# Mutating a nanobody against MntR

The target is the manganese transport regulator MntR from Bacillota.

Target sequence: MKLTAGKLRYLMTVDGLQGSLPKVRCIDVAVQLGISRASVCKMLSSLSREGLLEQLPDKSLHITPLGCQMTEQYAQQYQKLYPVFHQMGLSEFDAQECVMALLSQLSEQTLKNVCACFTPQASSLSA

Starting nanobody, numbered sequentially rather than by an antibody scheme: QVQLQESGGGLVQAGGSLRLSCAASGRISNLREMGWYRQAPGKERELVATITVFGFTYYADSVRGRFTIARDNAKNTVYLQMNSLNPEDTAVYYCNARRWDRSSEEHYYYWGQGTQVTVSS

This is the structural model for those sequences.
């Protein structure tokens, strides 16, 4: 399953807030993203229909095991790719934007191959 | 098992700055967000700031604009830059991290021992 950049950002926001707040609601996500509550709740409903998060009767949001698995997968890839772009001299914001674009568009195998191409080689050359 | 070690606390005058560090060791692959909580005498532990592996940050209202959280994923270390400190920021600051375990489908939370920050008038 491959997520659009928008869905990935929303899912990652819920995941991060779930670890930071005792109870995550649509308003908490809206404040974090700086957008309307209505827009956030529409996207969160879409993610719920895809089985990536659920809303409990008390209106709290919980990321599902599938959602956790997907965010873990993307997080691992991000950790490998971000230093590559930042070390190129990009700002933190631009480096993050580059990585998020790659994560949303590239296959898992292509991402693995890209990470291998940018393995730091400077120390081996100096030997 | 994840171990978290804080450093950088101390005594500072109001208006001053401090930078806290927290290094994670042990089973540190696949940590999710890391962050800082604080506990002042006689008060409950409260969230200060968190940062995900993706660089998304969350700040408590009381510190937004004065504190900055940053994360070095290569070193599994999180930093808290605290500027414009006031006496109300006096507390023990605790590093925190969350890990999701795929096999148990459970979240696990880890805490450091804490570092004292004291802001004098």
């Amino acid at each position: 399953m491959k997520l659009t950049a928008g869905k990935l950002r929303y899912l990652m926001t819920v995941d991060g807030l779930q670890g930071s707040l005792p109870k995550v609601r649509c308003i908490d996500v809206a404040v974090q993203l700086g957008i309307s509550r209505a827009s956030v709740c529409k996207m969160l409903s879409s993610l719920s229909r895809e089985g990536l998060l659920e809303q409990l009767p008390d209106k709290s949001l919980h990321i599902t095991p599938l959602g956790c698995q997907m965010t873990e997968q993307y997080a691992q890839q991000y950790q490998k790719l971000y230093p590559v772009f930042h070390q190129m001299g990009l700002s933190e914001f631009d480096a993050q934007e580059c990585v998020m674009a790659l994560l949303s568009q590239l296959s898992e195998q292509t991402l693995k191959n890209v990470c291998a191409c940018f393995t730091p080689q400077a120390s081996s050359l100096s030997a | 098992q994840v171990q978290l070690q804080e450093s950088g606390g101390g005594l500072v005058q109001a208006g001053g700055s401090l930078r806290l560090s927290c290094a994670a060791s042990g089973r540190i692959s696949n940590l999710r967000e890391m962050g800082w909580y604080r506990q002042a005498p006689g008060k409950e532990r409260e969230l200060v700031a968190t940062i995900t592996v993706f660089g998304f940050t969350y700040y408590a209202d009381s510190v937004r604009g004065r504190f900055t959280i940053a994360r070095d994923n290569a070193k599994n270390t999180v930093y808290l830059q605290m500027n414009s400190l006031n006496p109300e920021d006096t507390a023990v600051y605790y590093c925190n991290a969350r890990r999701w375990d795929r096999s148990s489908e459970e979240h696990y939370y880890y805490w450091g021992q804490g570092t004292q920050v004291t802001v004098s008038s």

All structures and binding outcomes here are computed predictions, not measurements.

## E to Q at position 33, Y to F at position 58

I'd call E to Q at position 33 with Y to F at position 58 a big winner for predicted binding. In CDR1, E33 only rests against target G19, whereas Q33 also hydrogen bonds to target S20 and the G16 backbone. An amide can donate a hydrogen bond to a backbone carbonyl, which a charged carboxylate cannot.

In CDR2, F58 keeps the contact with target L17 and trades L21 for Q32. The binder's framework Y37 also gains a hydrogen bond to the target's G19 backbone. I can't divide the credit, and both mutations go forward as the current lead.

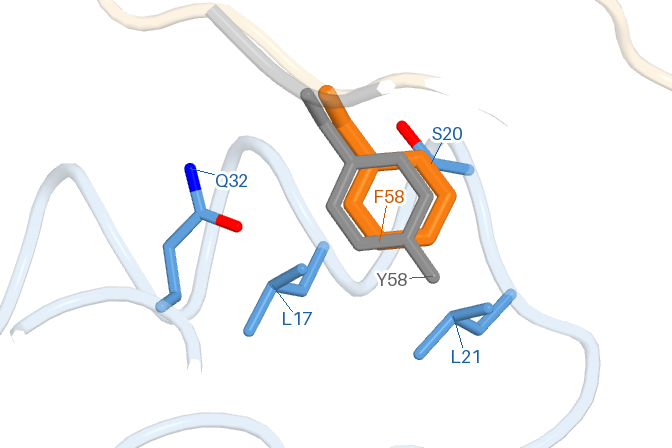
Y to F at position 58 beside target L17, S20, L21 and Q32, with the old side chain gray, the new one orange and the target's residues blue. Each close-up shows one of several predicted models, with close polar atoms joined by dashes; only those that persist from model to model count as bonds in the text.

## N to V at position 30, F to I at position 58

Changing N to V at position 30 and F to I at position 58 is about neutral for predicted binding. N30 only grazes target E72 and Q76, while V30 settles against Q76. I58 keeps target L17 and exchanges Q32 for G16 and S20. Position 58 may accept a nonpolar side chain without a ring, although the two effects could also cancel. The current lead stays.

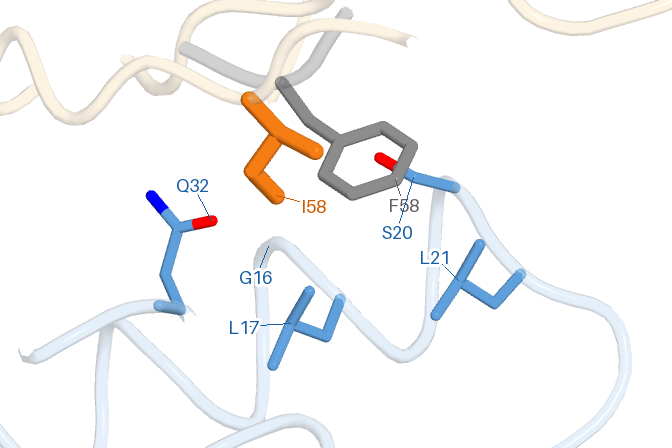
F to I at position 58, with target G16, L17, S20, L21 and Q32.

## T to I at position 50

T to I at position 50 makes the nanobody bind worse in the prediction. The T50 hydroxyl hydrogen bonds to target S20, while I50 can only lean on target G19. The binder's Q33 also loses its bond to the target's G16 backbone. I infer that this spot suits a small polar residue, and that the bulkier isoleucine disturbs its neighbor. T50 stays.

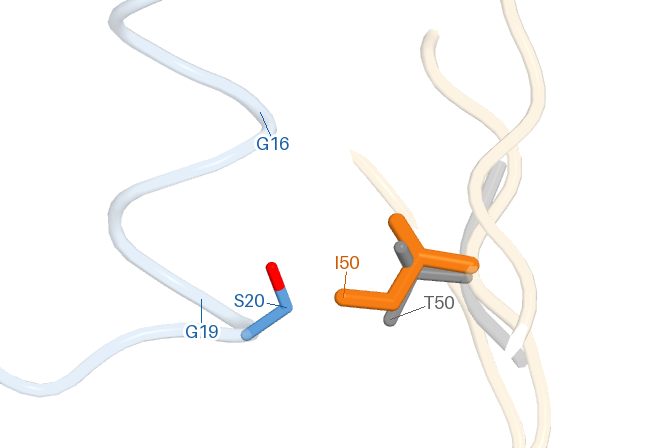
T to I at position 50, near target G16, G19 and S20.

## R to Q at position 102

I'd call R to Q at position 102 neutral for modelled binding. Both side chains lie against target Q69, so this CDR3 contact apparently doesn't need a positive charge. The binder's R32 picks up a salt bridge to target E72, with no clear benefit. The current lead is unchanged.

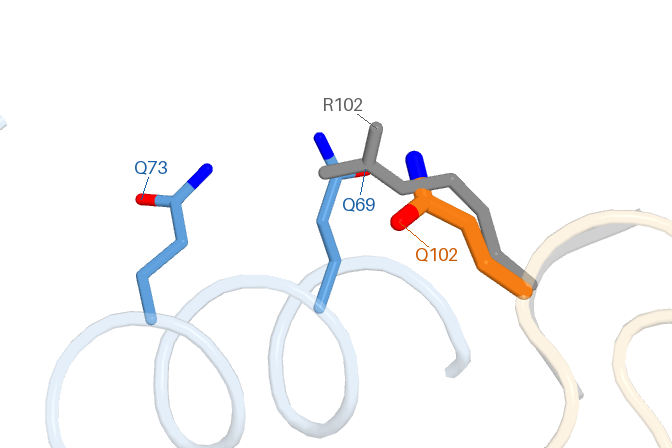
R to Q at position 102, alongside target Q69 and Q73.

## E to Q at position 105

The E to Q change at position 105 is also predicted to be neutral. Either residue touches target P65, which offers no charge to pair with. That probably explains why a similarly shaped amide does as well as the acid. E105 stays.

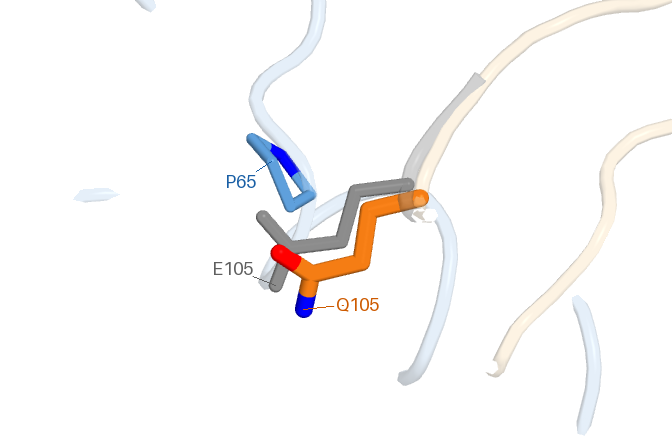
E to Q at position 105, next to target P65.

## T to G at position 52, E to G at position 105

T to G at position 52 plus E to G at position 105 makes the nanobody a worse predicted binder. The glycines give up a light touch on target G16 and the contact with P65, respectively. The binder's F56 also shifts from target R9 and M12 toward G16, L17 and Q32. Glycine at 52 may loosen CDR2, but this mutant doesn't isolate that effect. Neither mutation is kept.

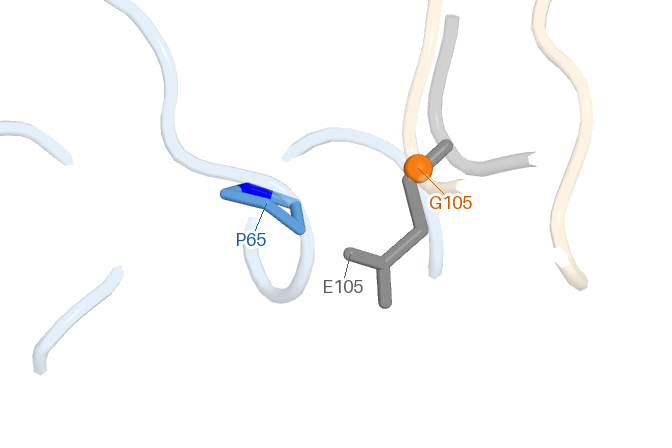
E to G at position 105, shown with target P65.

## F to T at position 54, R to L at position 102

I'd call F to T at position 54 with R to L at position 102 a heavy loser for predicted binding. The F54 ring sits among target M12, Y74, A75 and Y78, and its backbone hydrogen bonds to target Q96. T54 reaches only M12 and T71, while L102 lets go of target Q69.

I suspect position 54, since threonine is too small to cover that nonpolar patch and position 102 tolerates glutamine. Leucine there isn't tested alone, though. The current lead stays.

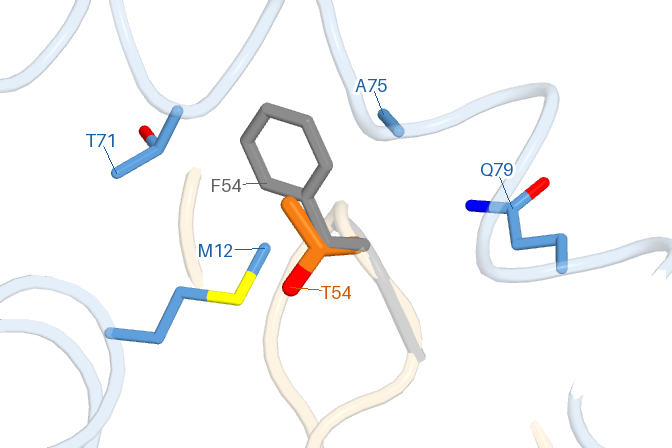
F to T at position 54 near target M12, T71, A75 and Q79, with the old binder laid onto the new pose.

## R to G at position 32, T to P at position 57

Changing R to G at position 32 and T to P at position 57 badly hurts predicted binding. The mutant can't be placed reliably on the target, so I can only reason from the old contacts.

The binder's R32 forms a salt bridge with target D15 and hydrogen bonds to T71 and the C68 backbone, none of which glycine can replace. The T57 backbone hydrogen bonds to target Q32, and proline lacks a backbone NH and restricts loop shape. Either mutation could be responsible, and both are dropped.

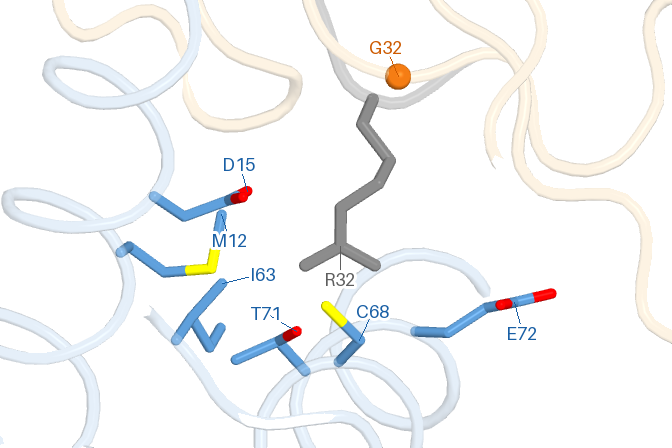
R to G at position 32 near target D15, C68, T71 and E72, with the mutant laid onto the earlier design's pose.

## G to H at position 55

G to H at position 55 makes the nanobody bind far better in the prediction. G55 only brushes target Q96. H55 lies against target Y78 and Y82, hydrogen bonds to Y78, and bonds to Q96 through its backbone. A polar ring plausibly suits these tyrosines because it offers both a flat face and hydrogen bonding.

Elsewhere, the binder's F56 reaches target M100, its Y37 bonds to the target's S20 backbone, and its R32 pairs with target E72. As the only mutation, H55 earns the credit, and this mutant becomes the current lead.

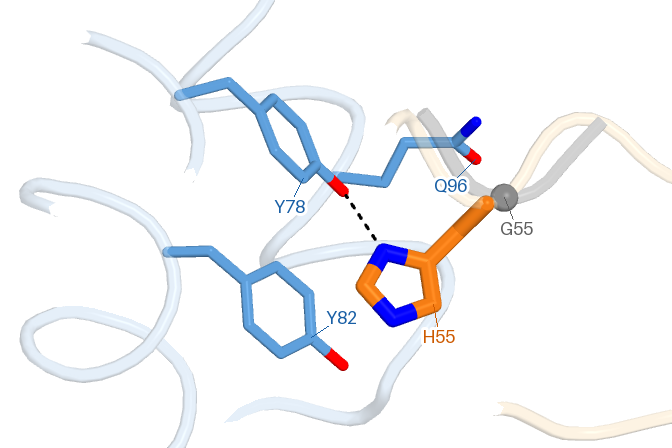
G to H at position 55, with target Y78, Y82 and Q96.

## N to S at position 30

I'd call N to S at position 30 neutral for computed binding. S30 turns a glancing contact with target Q79 into a hydrogen bond. That bond may be worth little more than the bonds to water it replaces. N30 stays.

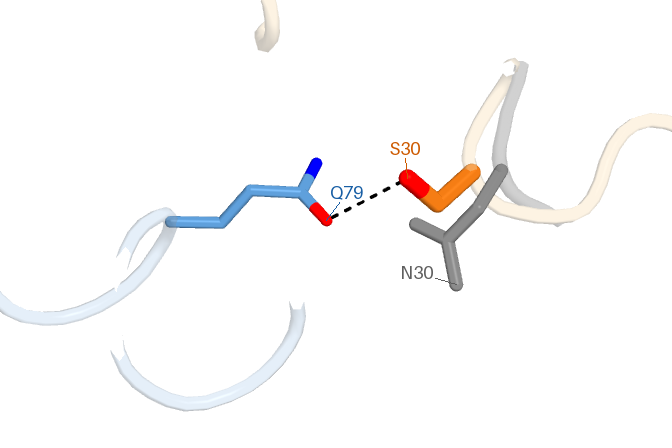
N to S at position 30, beside target Q79.

## R to K at position 32

The R to K change at position 32 leaves predicted binding about level. K32 keeps the salt bridge to target D15 and the hydrogen bond to T71, but loses C68 and E72. The binder's N30 and R102 engage target E72 instead. My reading is that a long, positive side chain reaching D15 covers the main need here. The current lead keeps R32.

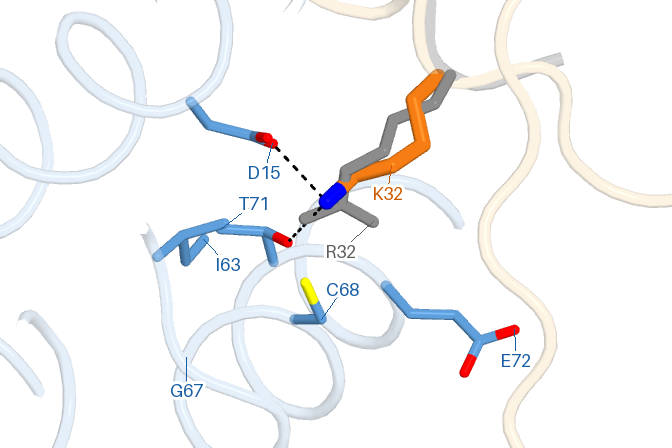
R to K at position 32, among target D15, C68, T71 and E72.

## Y to M at position 109

With Y to M at position 109, the nanobody is expected to bind about the same. Y109 skims target Q18 and G19, and M109 skims only G19. This CDR3 position seems too peripheral for the ring to matter much. The mutation isn't carried forward.

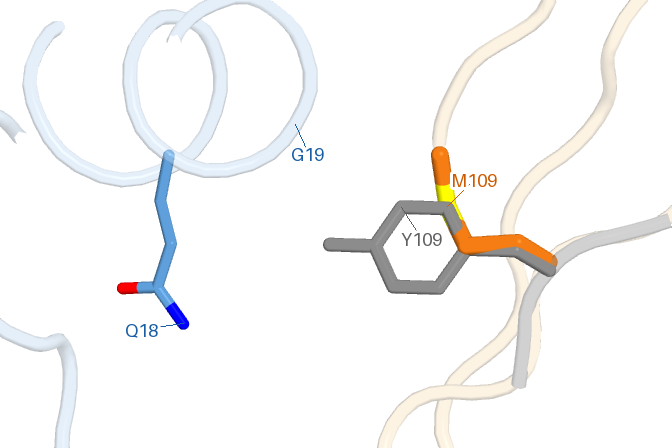
Y to M at position 109, near target Q18 and G19.

## F to P at position 54, E to L at position 105

I'd call F to P at position 54 with E to L at position 105 a major loser in the prediction. P54 still meets target M12, A75 and Y78, but loses T71, Y74 and the backbone hydrogen bonds to Y78 and Q96. L105 touches target P65 just as E105 does.

The lost contacts point toward position 54, where proline has a smaller surface and constrains the backbone. That fits the threonine mutant, although both carry a second mutation. The current lead stays.

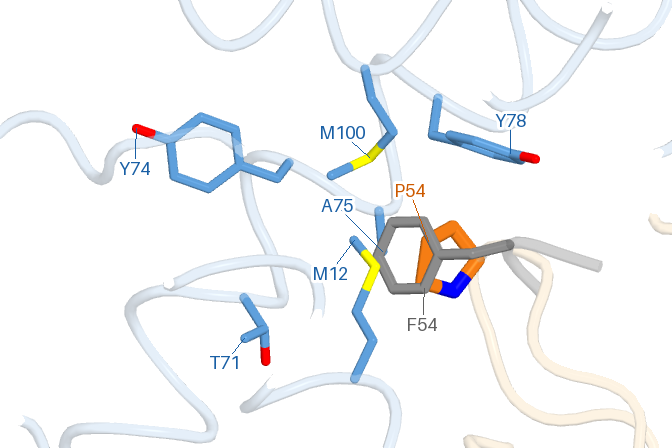
F to P at position 54, with target M12, T71, Y74, A75, Y78 and M100.

## H to G at position 55, F to Y at position 58

Changing H to G at position 55 and F to Y at position 58 sharply hurts predicted binding. Both restore starting residues. G55 loses target Y82 and keeps only faint contact with Y78 and Q96. Y58 holds target L17 but moves from T13, G16 and Q32 toward S20 and L21.

Given what H55 adds on its own, its removal probably explains much of the drop, while the tyrosine's share is unclear. Neither reversion is kept.

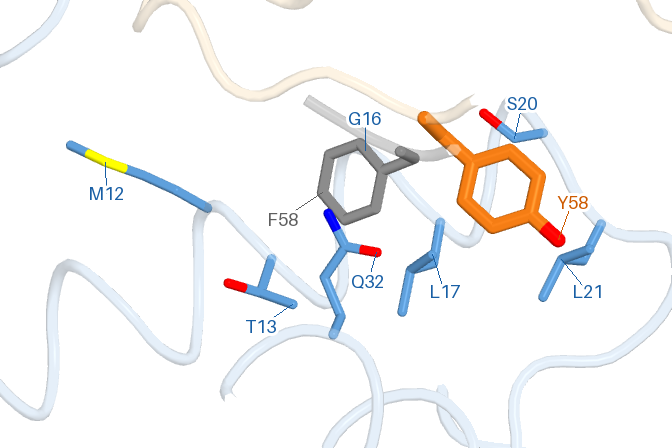
F to Y at position 58, near target T13, G16, L17, S20, L21 and Q32.

## R to K at position 102

R to K at position 102 makes no real difference to modelled binding. K102 has only slight contact with target Q69, where R102 rests more fully. Together with the glutamine result, this suggests the contact contributes little. R102 stays.

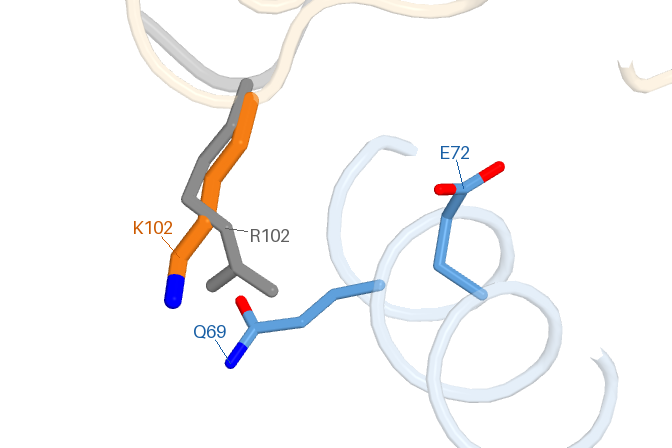
R to K at position 102, beside target Q69 and E72.

## R to T at position 32, R to Q at position 98

I'd call R to T at position 32 with R to Q at position 98 a big loser for predicted binding. Both arginines form salt bridges with target D15, and R98 also bonds to its backbone. T32 makes no lasting contact, and Q98 just grazes target G19. The binder's Y37 also loses its bonds to the target backbone.

Since lysine is tolerated at 32, I infer that leaving D15 without a positive partner is the problem, though I can't rank the two mutations. Both are dropped.

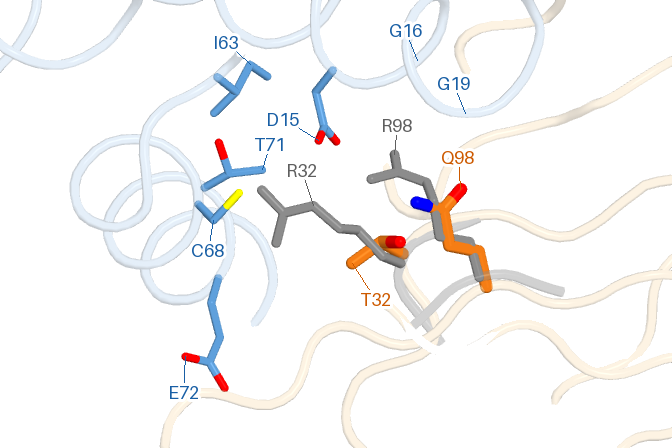
R to T at position 32 and R to Q at position 98, with target D15, G19, C68, T71 and E72.

## The resulting nanobody

The best design carries E to Q at position 33, G to H at position 55 and Y to F at position 58. Its interface is confidently modelled, and it is predicted to bind far better than the starting nanobody.

Final sequence: QVQLQESGGGLVQAGGSLRLSCAASGRISNLRQMGWYRQAPGKERELVATITVFHFTFYADSVRGRFTIARDNAKNTVYLQMNSLNPEDTAVYYCNARRWDRSSEEHYYYWGQGTQVTVSS

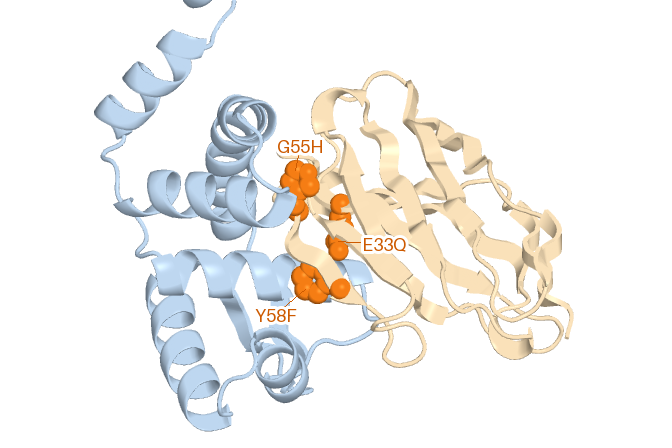
The whole final complex, with the target pale blue, the binder pale orange and the side chains that differ from the start as orange spheres.

## What MntR wants from a binder

The predictions favor rings in CDR2: the binder's F54 against target M12, Y74, A75 and Y78, and its H55 against target Y78 and Y82. Binder F56 adds contact with target M12 and M100, and a nonpolar residue at 58 suits target L17.

They also favor positive charge at target D15, supplied by R or K at binder position 32 and by R98. Along target G16 to S20, they favor neutral hydrogen bonders, namely the binder's Q33, Y37 and T50. Binder positions 30, 102, 105 and 109 tolerate some substitution but show no clear gain.

On these predictions, I'd avoid isoleucine at 50 and glycine at 55. I'd also avoid shrinking F54, removing the charges around target D15, or putting glycine at 52 or proline at 57, though that evidence comes only from double mutants.